The target is a bacterial carboxymuconolactone decarboxylase-like domain-containing protein.

Target sequence: MDQKLHDQGLANRKEVLGAEYVERSLSQADDFNQELQEVLNEYCWGKIWSGNGLDRKQRSILNLGMLAALGRSHEFKLHFRGALNNGVSIEELKDVLLQITGYCGFPAGVESFRLAREVLNEVNGE

Starting antibody Fv, with heavy (HC) and light (LC) chains each numbered sequentially: VH: QITLKESGPTLVKPTQTLTLTCTVSGFPVRNEAINWIRQPPGKALEWLGVIKLDGEKEYNAAFMSRLTITKDNSKNQVVLTMNNMDPVDTATYYCARLDGFKRRGSLGYWGQGTLVTVSS VL: DIQMTQSPSSLSASVGDRVTITCKASQDISDDLAWYQQKPGKAPKLLIYDATSRITGVPDRFSGSGYGTDFTFTISSLQPEDIATYFCQQYKSRPYTFGQGTKLEIK

Predicted complex (target, then binder):
């Protein structure tokens, strides 16, 4: 394991997804999934998210498209919140949801709007 | 790094309008719901209301006739206006936002509070 | 509005004692309950959310339990720095409502 890359990845992960969420997620790690968490921090969050070709806002938007297409509702909600943290506006997010609707089909688009509403309700304390 | 700070007058005369400003830093106010809460001396906290991400508001019915909350996303500020102040409105006023995890209604970040005294 | 009734209103205990504070909601609030610590002249500090979950950095001696209408906050071994007023908050529905507080003092 590259410890510096891992530590940078953990920092990136906390900044995108929120420190409190990430700390709770890592505190629930055990022998079964500890190596997965290390690989996520080092490779995904360290190597990939530290790339210079896209900024964090662009990466969040790209992730929402991919996760919607894959039907990964838990990860979609997580990265919708991450997109808010990275400065994607509500107006931009509505456009992202419409893009998903056009390219993934109305069932995926409708589901993506529903999931987005759930995140917005959570952020509003509802 | 996340901070909220209340500012405004500390002394208000009865019948006057109170205006308080909550200035936030460490996060854009456009991405968070901001709550106003007050605490009369020696008494329980009272939730006054909230302004949501899209600018929609929800007020405690007990105060809604006198209460207005607005925000300016470009200044990272939320403003509380409370009309027709009375000595019973003497309290420390706080702005607060939800805790970062799950966001179910627990208030994880609070300003330092500002004591507003209403007397002649 | 959901009323939160907290007991006792004040409590005096010795360092090392186990301290228990209770909150009762006037209707079912599931686990939508938080516990706060407030020291004189300071803003409230969130300790426990969702009835049982400790905020990161809050010492293990602080814990919460309960579901529905009856909730308990416990300090397993009281420390001198724990002198404060403690109170609960429900967030099942708006308006959010708070217990009147328990003033904790050291003997």
């Amino acid at each position: 394991m590259d410890q510096k890359l891992h530590d940078q990845g953990l920092a990136n992960r906390k900044e995108v997804l929120g420190a409190e969420y990430v700390e709770r997620s890592l505190s629930q790690a055990d022998d079964f999934n500890q190596e997965l968490q290390e690989v996520l921090n080092e490779y995904c969050w360290g190597k990939i998210w530290s790339g210079n070709g896209l900024d964090r806002k662009q990466r969040s938007i790209l992730n929402l498209g991919m996760l919607a297409a894959l039907g990964r509702s838990h990860e979609f909600k997580l990265h919708f919140r991450g997109a808010l943290n990275n400065g994607v506006s509500i107006e931009e997010l509505k456009d992202v949801l419409l893009q998903i609707t056009g390219y993934c089909g109305f069932p995926a688009g409708v589901e993506s709007f529903r999931l987005a509403r759930e995140v917005l309700n959570e952020v509003n304390g509802e | 790094q996340i901070t909220l700070k209340e500012s405004g007058p500390t002394l208000v005369k009865p019948t006057q309008t109170l205006t308080l400003t909550c200035t936030v830093s460490g996060f854009p106010v456009r991405n968070e719901a901001i709550n106003w809460i007050r605490q009369p001396p020696g008494k329980a906290l009272e939730w006054l209301g909230v302004i949501k991400l899209d600018g929609e508001k929800e007020y405690n019915a007990a105060f809604m006739s006198r209460l207005t909350i607005t925000k300016d996303n470009s200044k990272n500020q939320v403003v509380l206006t409370m009309n027709n102040m009375d000595p019973v409105d003497t309290a420390t006023y706080y702005c607060a936002r939800l805790d970062g995890f799950k966001r179910r209604g627990s208030l994880g970040y609070w300003g330092q509070g500002t004591l507003v005294t209403v007397s002649s | 509005d959901i009323q939160m009734t907290q007991s006792p209103s004040s409590l005096s205990a010795s360092v090392g004692d186990r301290v228990t504070i209770t909150c009762k909601a006037s209707q079912d609030i599931s686990d939508d309950l938080a516990w706060y610590q407030q020291k004189p002249g300071k803003a409230p500090k969130l300790l426990i959310y969702d009835a049982t979950s400790r905020i990161t950095g809050v010492p293990d001696r602080f814990s919460g339990s309960g579901y529905g209408t009856d909730f308990t906050f416990t300090i397993s071994s009281l420390q001198p720095e724990d002198i404060a007023t403690y109170f609960c908050q429900q967030y099942k529905s708006r308006p959010y409502t708070f217990g009147q507080g328990t003033k904790l003092e050291i003997k």

All structures and binding outcomes described here come from computation, not from experiment.

## Step 1

HC R103N in CDR-H3, paired with the framework replacement LC Y49V, ranks about level with the starting design, which remains the incumbent. Asparagine removes a positive charge near target R81 but gives up most of the packing against target E122. Neither side chain at LC 49 holds a steady contact, and HC Y109 gains a hydrogen bond to target E20. The gains and losses may cancel.

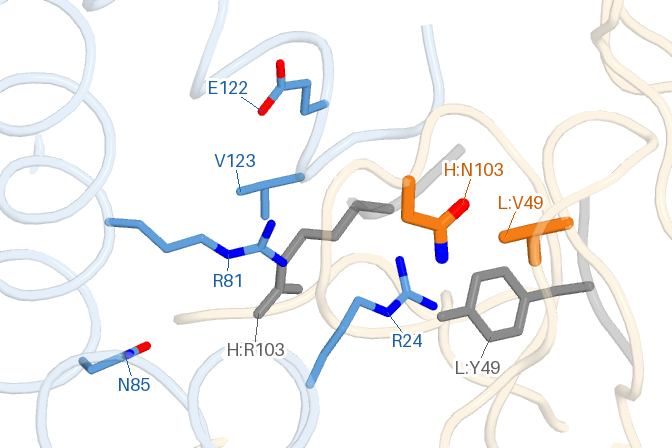
HC R103N and LC Y49V with target R24, R81 and E122, showing old side chains in gray, new ones in orange and target residues in blue. Throughout, dashed lines are the polar contacts of just the one model drawn; the text goes by what most predictions agree on, which may be fewer bonds.

## Step 2

Alone, LC Y49R is predicted to weaken binding. The tyrosine has no stable target contact to lose, and the variant cannot be placed reliably. Repulsion from nearby target R24 is a possible cause.

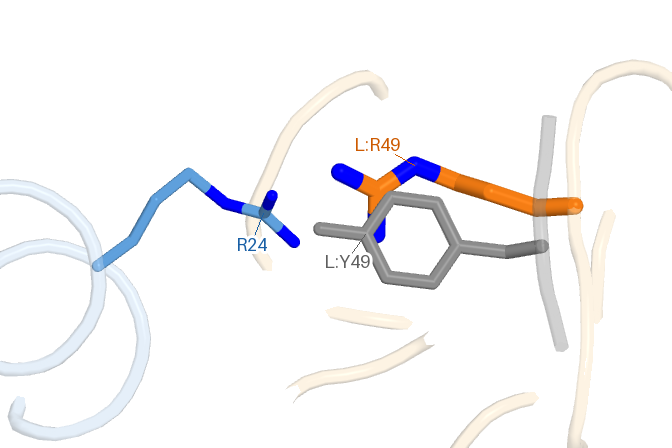
LC Y49R with target R24.

## Step 3

The CDR-H3 pair HC K102N and HC R103F scores above the incumbent and replaces it. HC 102 only grazes target E122 before and after. At HC 103, an arginine lying against target E122 and close to R81 gives way to a phenylalanine packed against target E20. LC I55 and the LC T56 backbone also engage that glutamate, and HC N31 gains a hydrogen bond to the target V88 backbone. Charge relief brings no net gain in step 1, so the new packing may matter, although neither replacement is tested alone.

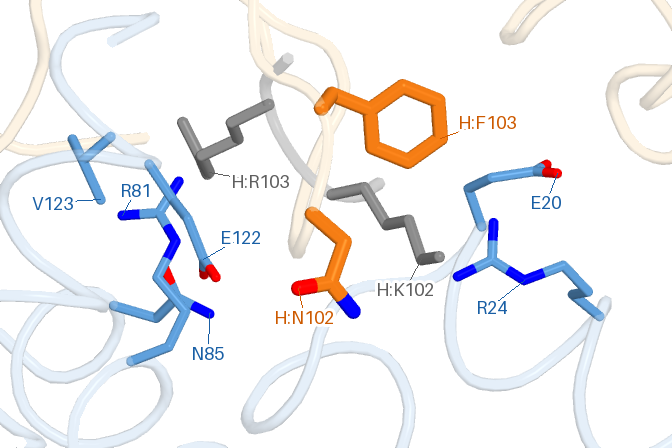
HC K102N and HC R103F with target E20, R81 and E122.

## Step 4

With HC R104T in CDR-H3 and LC I55H in CDR-L2, the design ranks lower. Threonine drops the arginine's marginal contacts with the target's C-terminus, while histidine keeps the packing on target E20 and adds a hydrogen bond. However, HC F103 shifts from target E20 to E122, and LC R94 loses its salt bridge to target E126, which may outweigh the added bond.

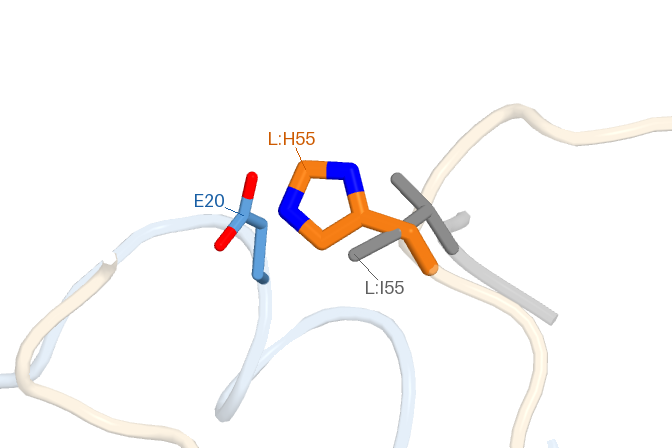
LC I55H with target E20.

## Step 5

HC P28T and HC R30Y, both in CDR-H1, together score far below the incumbent. The proline only brushes target L84, N85 and G87, as the arginine does target S89, and the variant has no dependable pose. Such faint contacts do not explain the drop; a change in loop shape might.

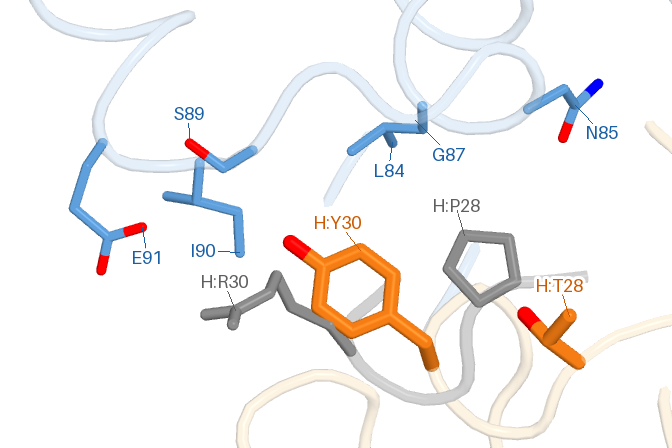
HC P28T and HC R30Y with target L84, N85, G87 and S89.

## Step 6

A variant carrying HC N31S in CDR-H1 and HC L98R in CDR-H3 is predicted to bind more weakly. The shorter serine still rests on target L84 but loses the hydrogen bonds to the backbone of target L84 and V88. Arginine, replacing a loosely engaged leucine, packs against target V123 but brings positive charge near R81, and HC F101 loses contact with target L78 and R81. Either replacement could be responsible.

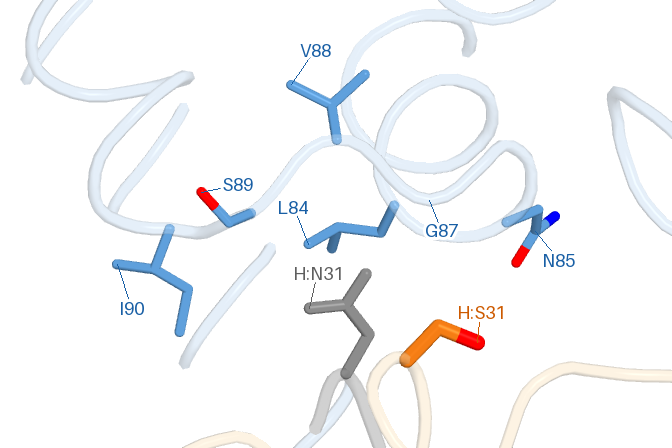
HC N31S with target L84 and V88.

## Step 7

Combining HC A33M in CDR-H1 with HC F103H is predicted to weaken binding greatly. In the incumbent, the alanine just reaches target V123 and N124, and the phenylalanine lies against target E20. The variant yields no trustworthy pose, so crowding by methionine and poorer packing by the more polar histidine remain conjectures.

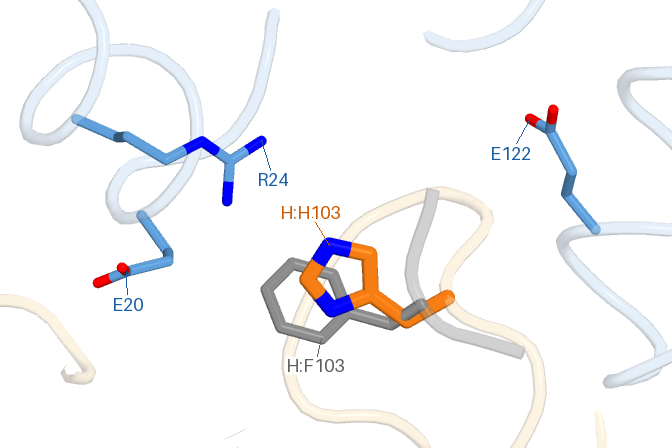
HC F103H, overlaid on the incumbent's pose, with target E20, R24 and E122.

## Step 8

HC N102G with LC I55Y ranks higher, and both pass into the new incumbent. Where asparagine only skims target E122, glycine forms a backbone hydrogen bond to it, perhaps because its flexibility lets the loop turn toward the target. Tyrosine packs against target E20 as isoleucine does. This step cannot separate their contributions.

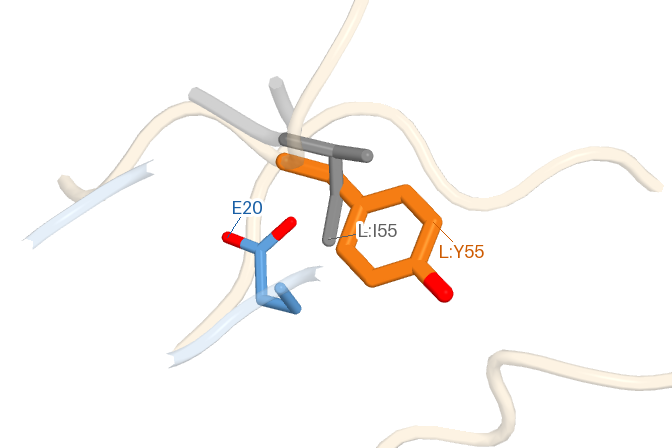
LC I55Y with target E20.

## Step 9

HC L53F in CDR-H2 and LC R94Q in CDR-L3 leave predicted binding essentially unchanged, and the incumbent stays. Phenylalanine retains the leucine's contacts with target V123 and N124 and extends to the hydrophobic I90 and L120. HC E58 also no longer sits near the like charge of target E126. Glutamine, however, loses the arginine's hydrogen bond to the target N124 backbone, possibly offsetting these changes.

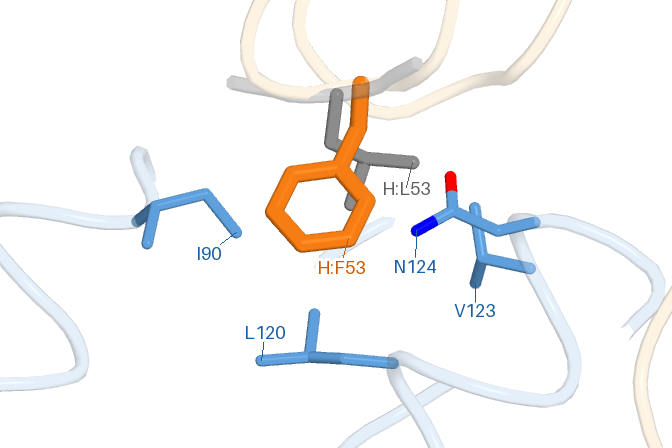
HC L53F with target I90, L120, V123 and N124.

## Step 10

The design with HC F101K in CDR-H3 and LC Y55E ranks far lower. The phenylalanine nestles among target Y21, H74, K77, L78 and R81, and the tyrosine rests on target E20. The variant's pose is uncertain, but both replacements would put a like charge where a ring packs: lysine beside target K77 and R81, and glutamate beside target E20.

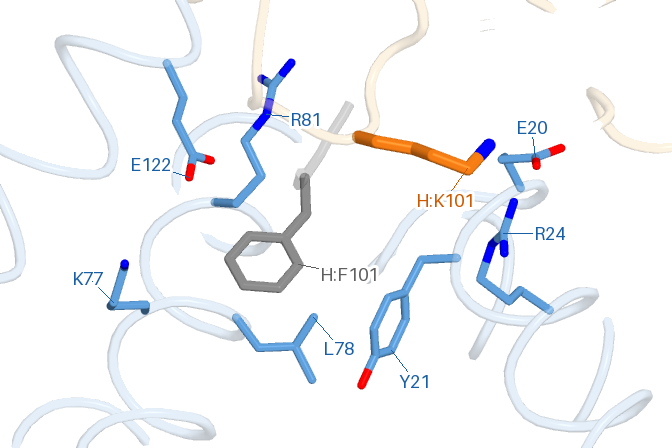
HC F101K, overlaid on the incumbent's pose, with target Y21, K77, L78 and R81.

## Step 11

HC E32Y in CDR-H1 plus LC Y55H scores below the incumbent. The new tyrosine trades a salt bridge with target R81 for a hydrogen bond to target N85 and packing on V123, while histidine maintains contact with target E20. CDR-H1 gains further packing, but HC L98 leaves target V123 and HC G102 loses its bond to target E122. The added contacts seem not to repay these losses.

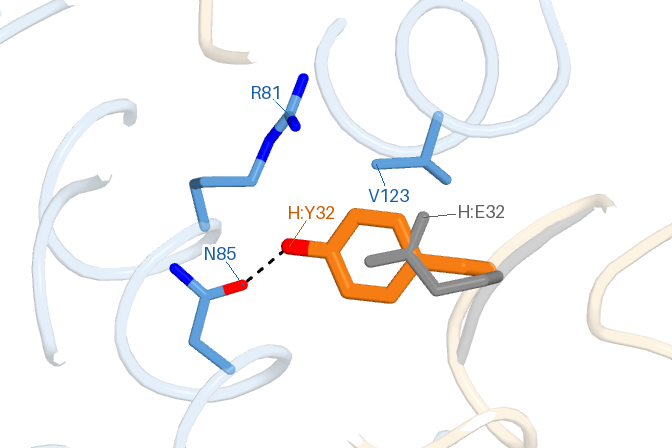
HC E32Y with target R81, N85 and V123.

## Step 12

Predicted binding weakens sharply with HC A33I and HC G102R. No reliable pose is available to set against the alanine's light contact with target V123 and N124 or the glycine's bond to target E122. As in step 7, bulk at HC 33 may crowd the interface, and arginine could also restrict the CDR-H3 backbone.

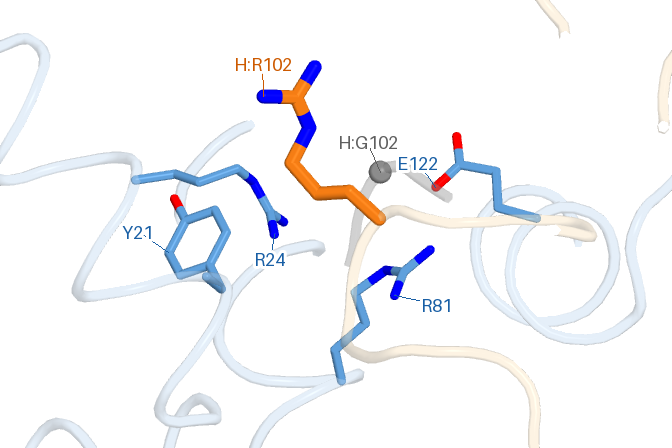
HC G102R with target Y21, R24, R81 and E122.

## Step 13

The single reversion LC Y55I is predicted to strengthen binding and is carried forward. Both side chains pack against target E20, and the only gain is HC P28 meeting target G87, so the local contacts do not explain the preference. The new incumbent differs from that of step 3 only by HC N102G, which assigns the gain in step 8 to glycine.

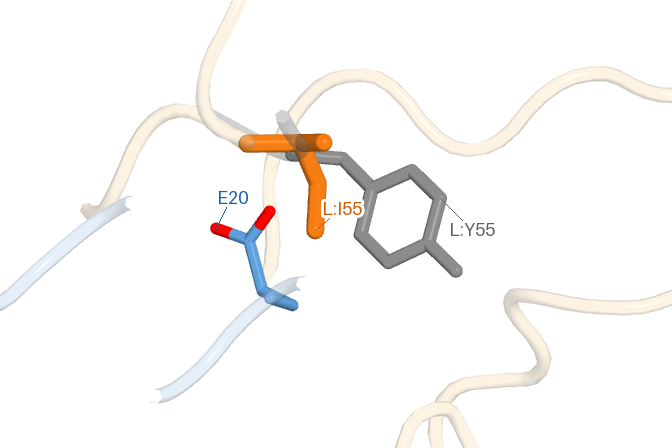
LC Y55I with target E20.

## Step 14

Introducing HC P28S together with LC I55Y gives a design that ranks lower. Serine loses the proline's packing on target G87, while tyrosine preserves contact with target E20. Step 13 already shows a cost for this tyrosine, so the share due to serine is unknown.

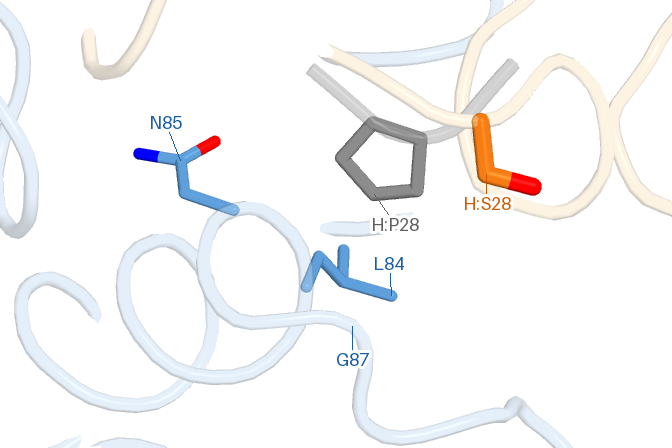
HC P28S with target L84, N85 and G87.

## Step 15

A design bearing HC L98Y and HC G102Y is predicted to bind much more weakly. Packing at HC 98 moves from target V123 to N124 and G125, and HC 102 exchanges its backbone bond to target E122 for contact with Y21. HC G100 and HC Y109 bond to target E20, but HC F103 leaves it, and CDR-H1 loses contacts with target G87 and V88. The two large rings appear to shift how the antibody sits.

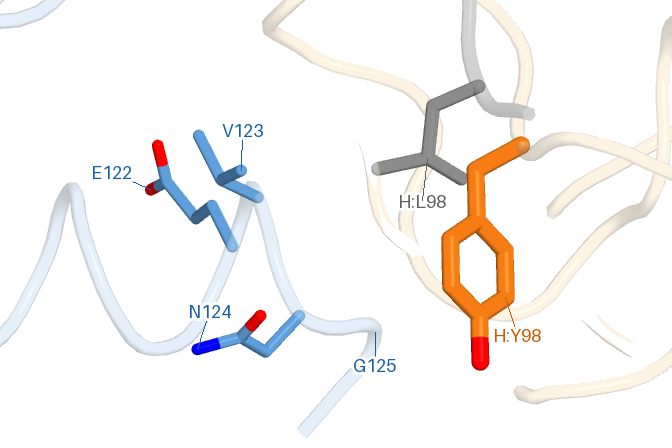
HC L98Y with target V123, N124 and G125.

## Step 16

The pair HC L98F and LC R94T scores below the incumbent. Like tyrosine, phenylalanine settles on target N124 and G125 instead of V123. Threonine loses the arginine's bond to the target N124 backbone and its packing on G125, while HC F103 gains contact with target R24. A poorly fitting ring, the shorter reach of threonine or both may account for the result.

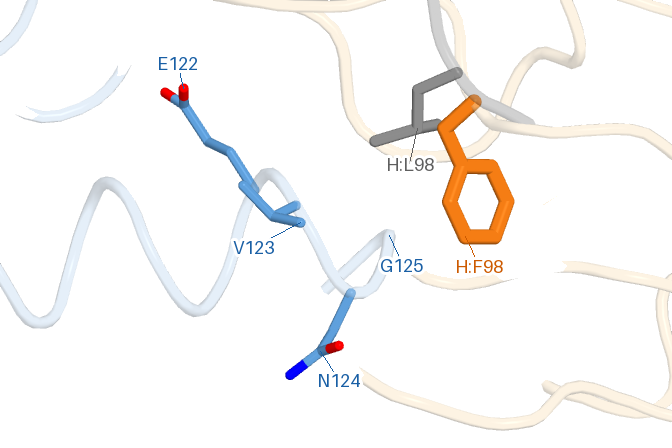
HC L98F with target V123, N124 and G125.

## Final design

The best design is the incumbent from step 13. It differs from the start by HC K102G and HC R103F and ranks far higher, with moderate confidence in its predicted interface.

Final sequence: VH: QITLKESGPTLVKPTQTLTLTCTVSGFPVRNEAINWIRQPPGKALEWLGVIKLDGEKEYNAAFMSRLTITKDNSKNQVVLTMNNMDPVDTATYYCARLDGFGFRGSLGYWGQGTLVTVSS VL: DIQMTQSPSSLSASVGDRVTITCKASQDISDDLAWYQQKPGKAPKLLIYDATSRITGVPDRFSGSGYGTDFTFTISSLQPEDIATYFCQQYKSRPYTFGQGTKLEIK

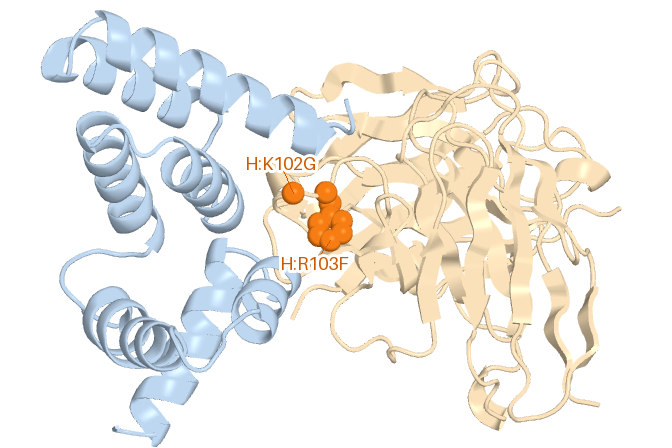
The final complex, with the target in pale blue, the binder in pale orange and the side chains that differ from the start as orange spheres.

The predictions favor a CDR-H3 with aromatic HC F101 among target Y21, H74, K77, L78 and R81, flexible HC G102 bonding to target E122, and HC F103 joining aliphatic LC I55 against target E20. Only the glycine and isoleucine preferences are isolated; the others are inferred from contacts and paired replacements.

Around this core, the best-ranked design keeps an amide at HC 31 for the target L84 and V88 backbone, an acid at HC 32 for target R81, leucine at HC 98 for target V123, and a long hydrogen-bond donor at LC 94 for the target N124 backbone. HC 53 appears to accept either leucine or phenylalanine. The predictions argue against arginine at LC 49 and, less directly, against bulk at HC 33 or HC 102, aromatic rings at HC 98, added positive charge near target K77 and R81, and negative charge beside target E20.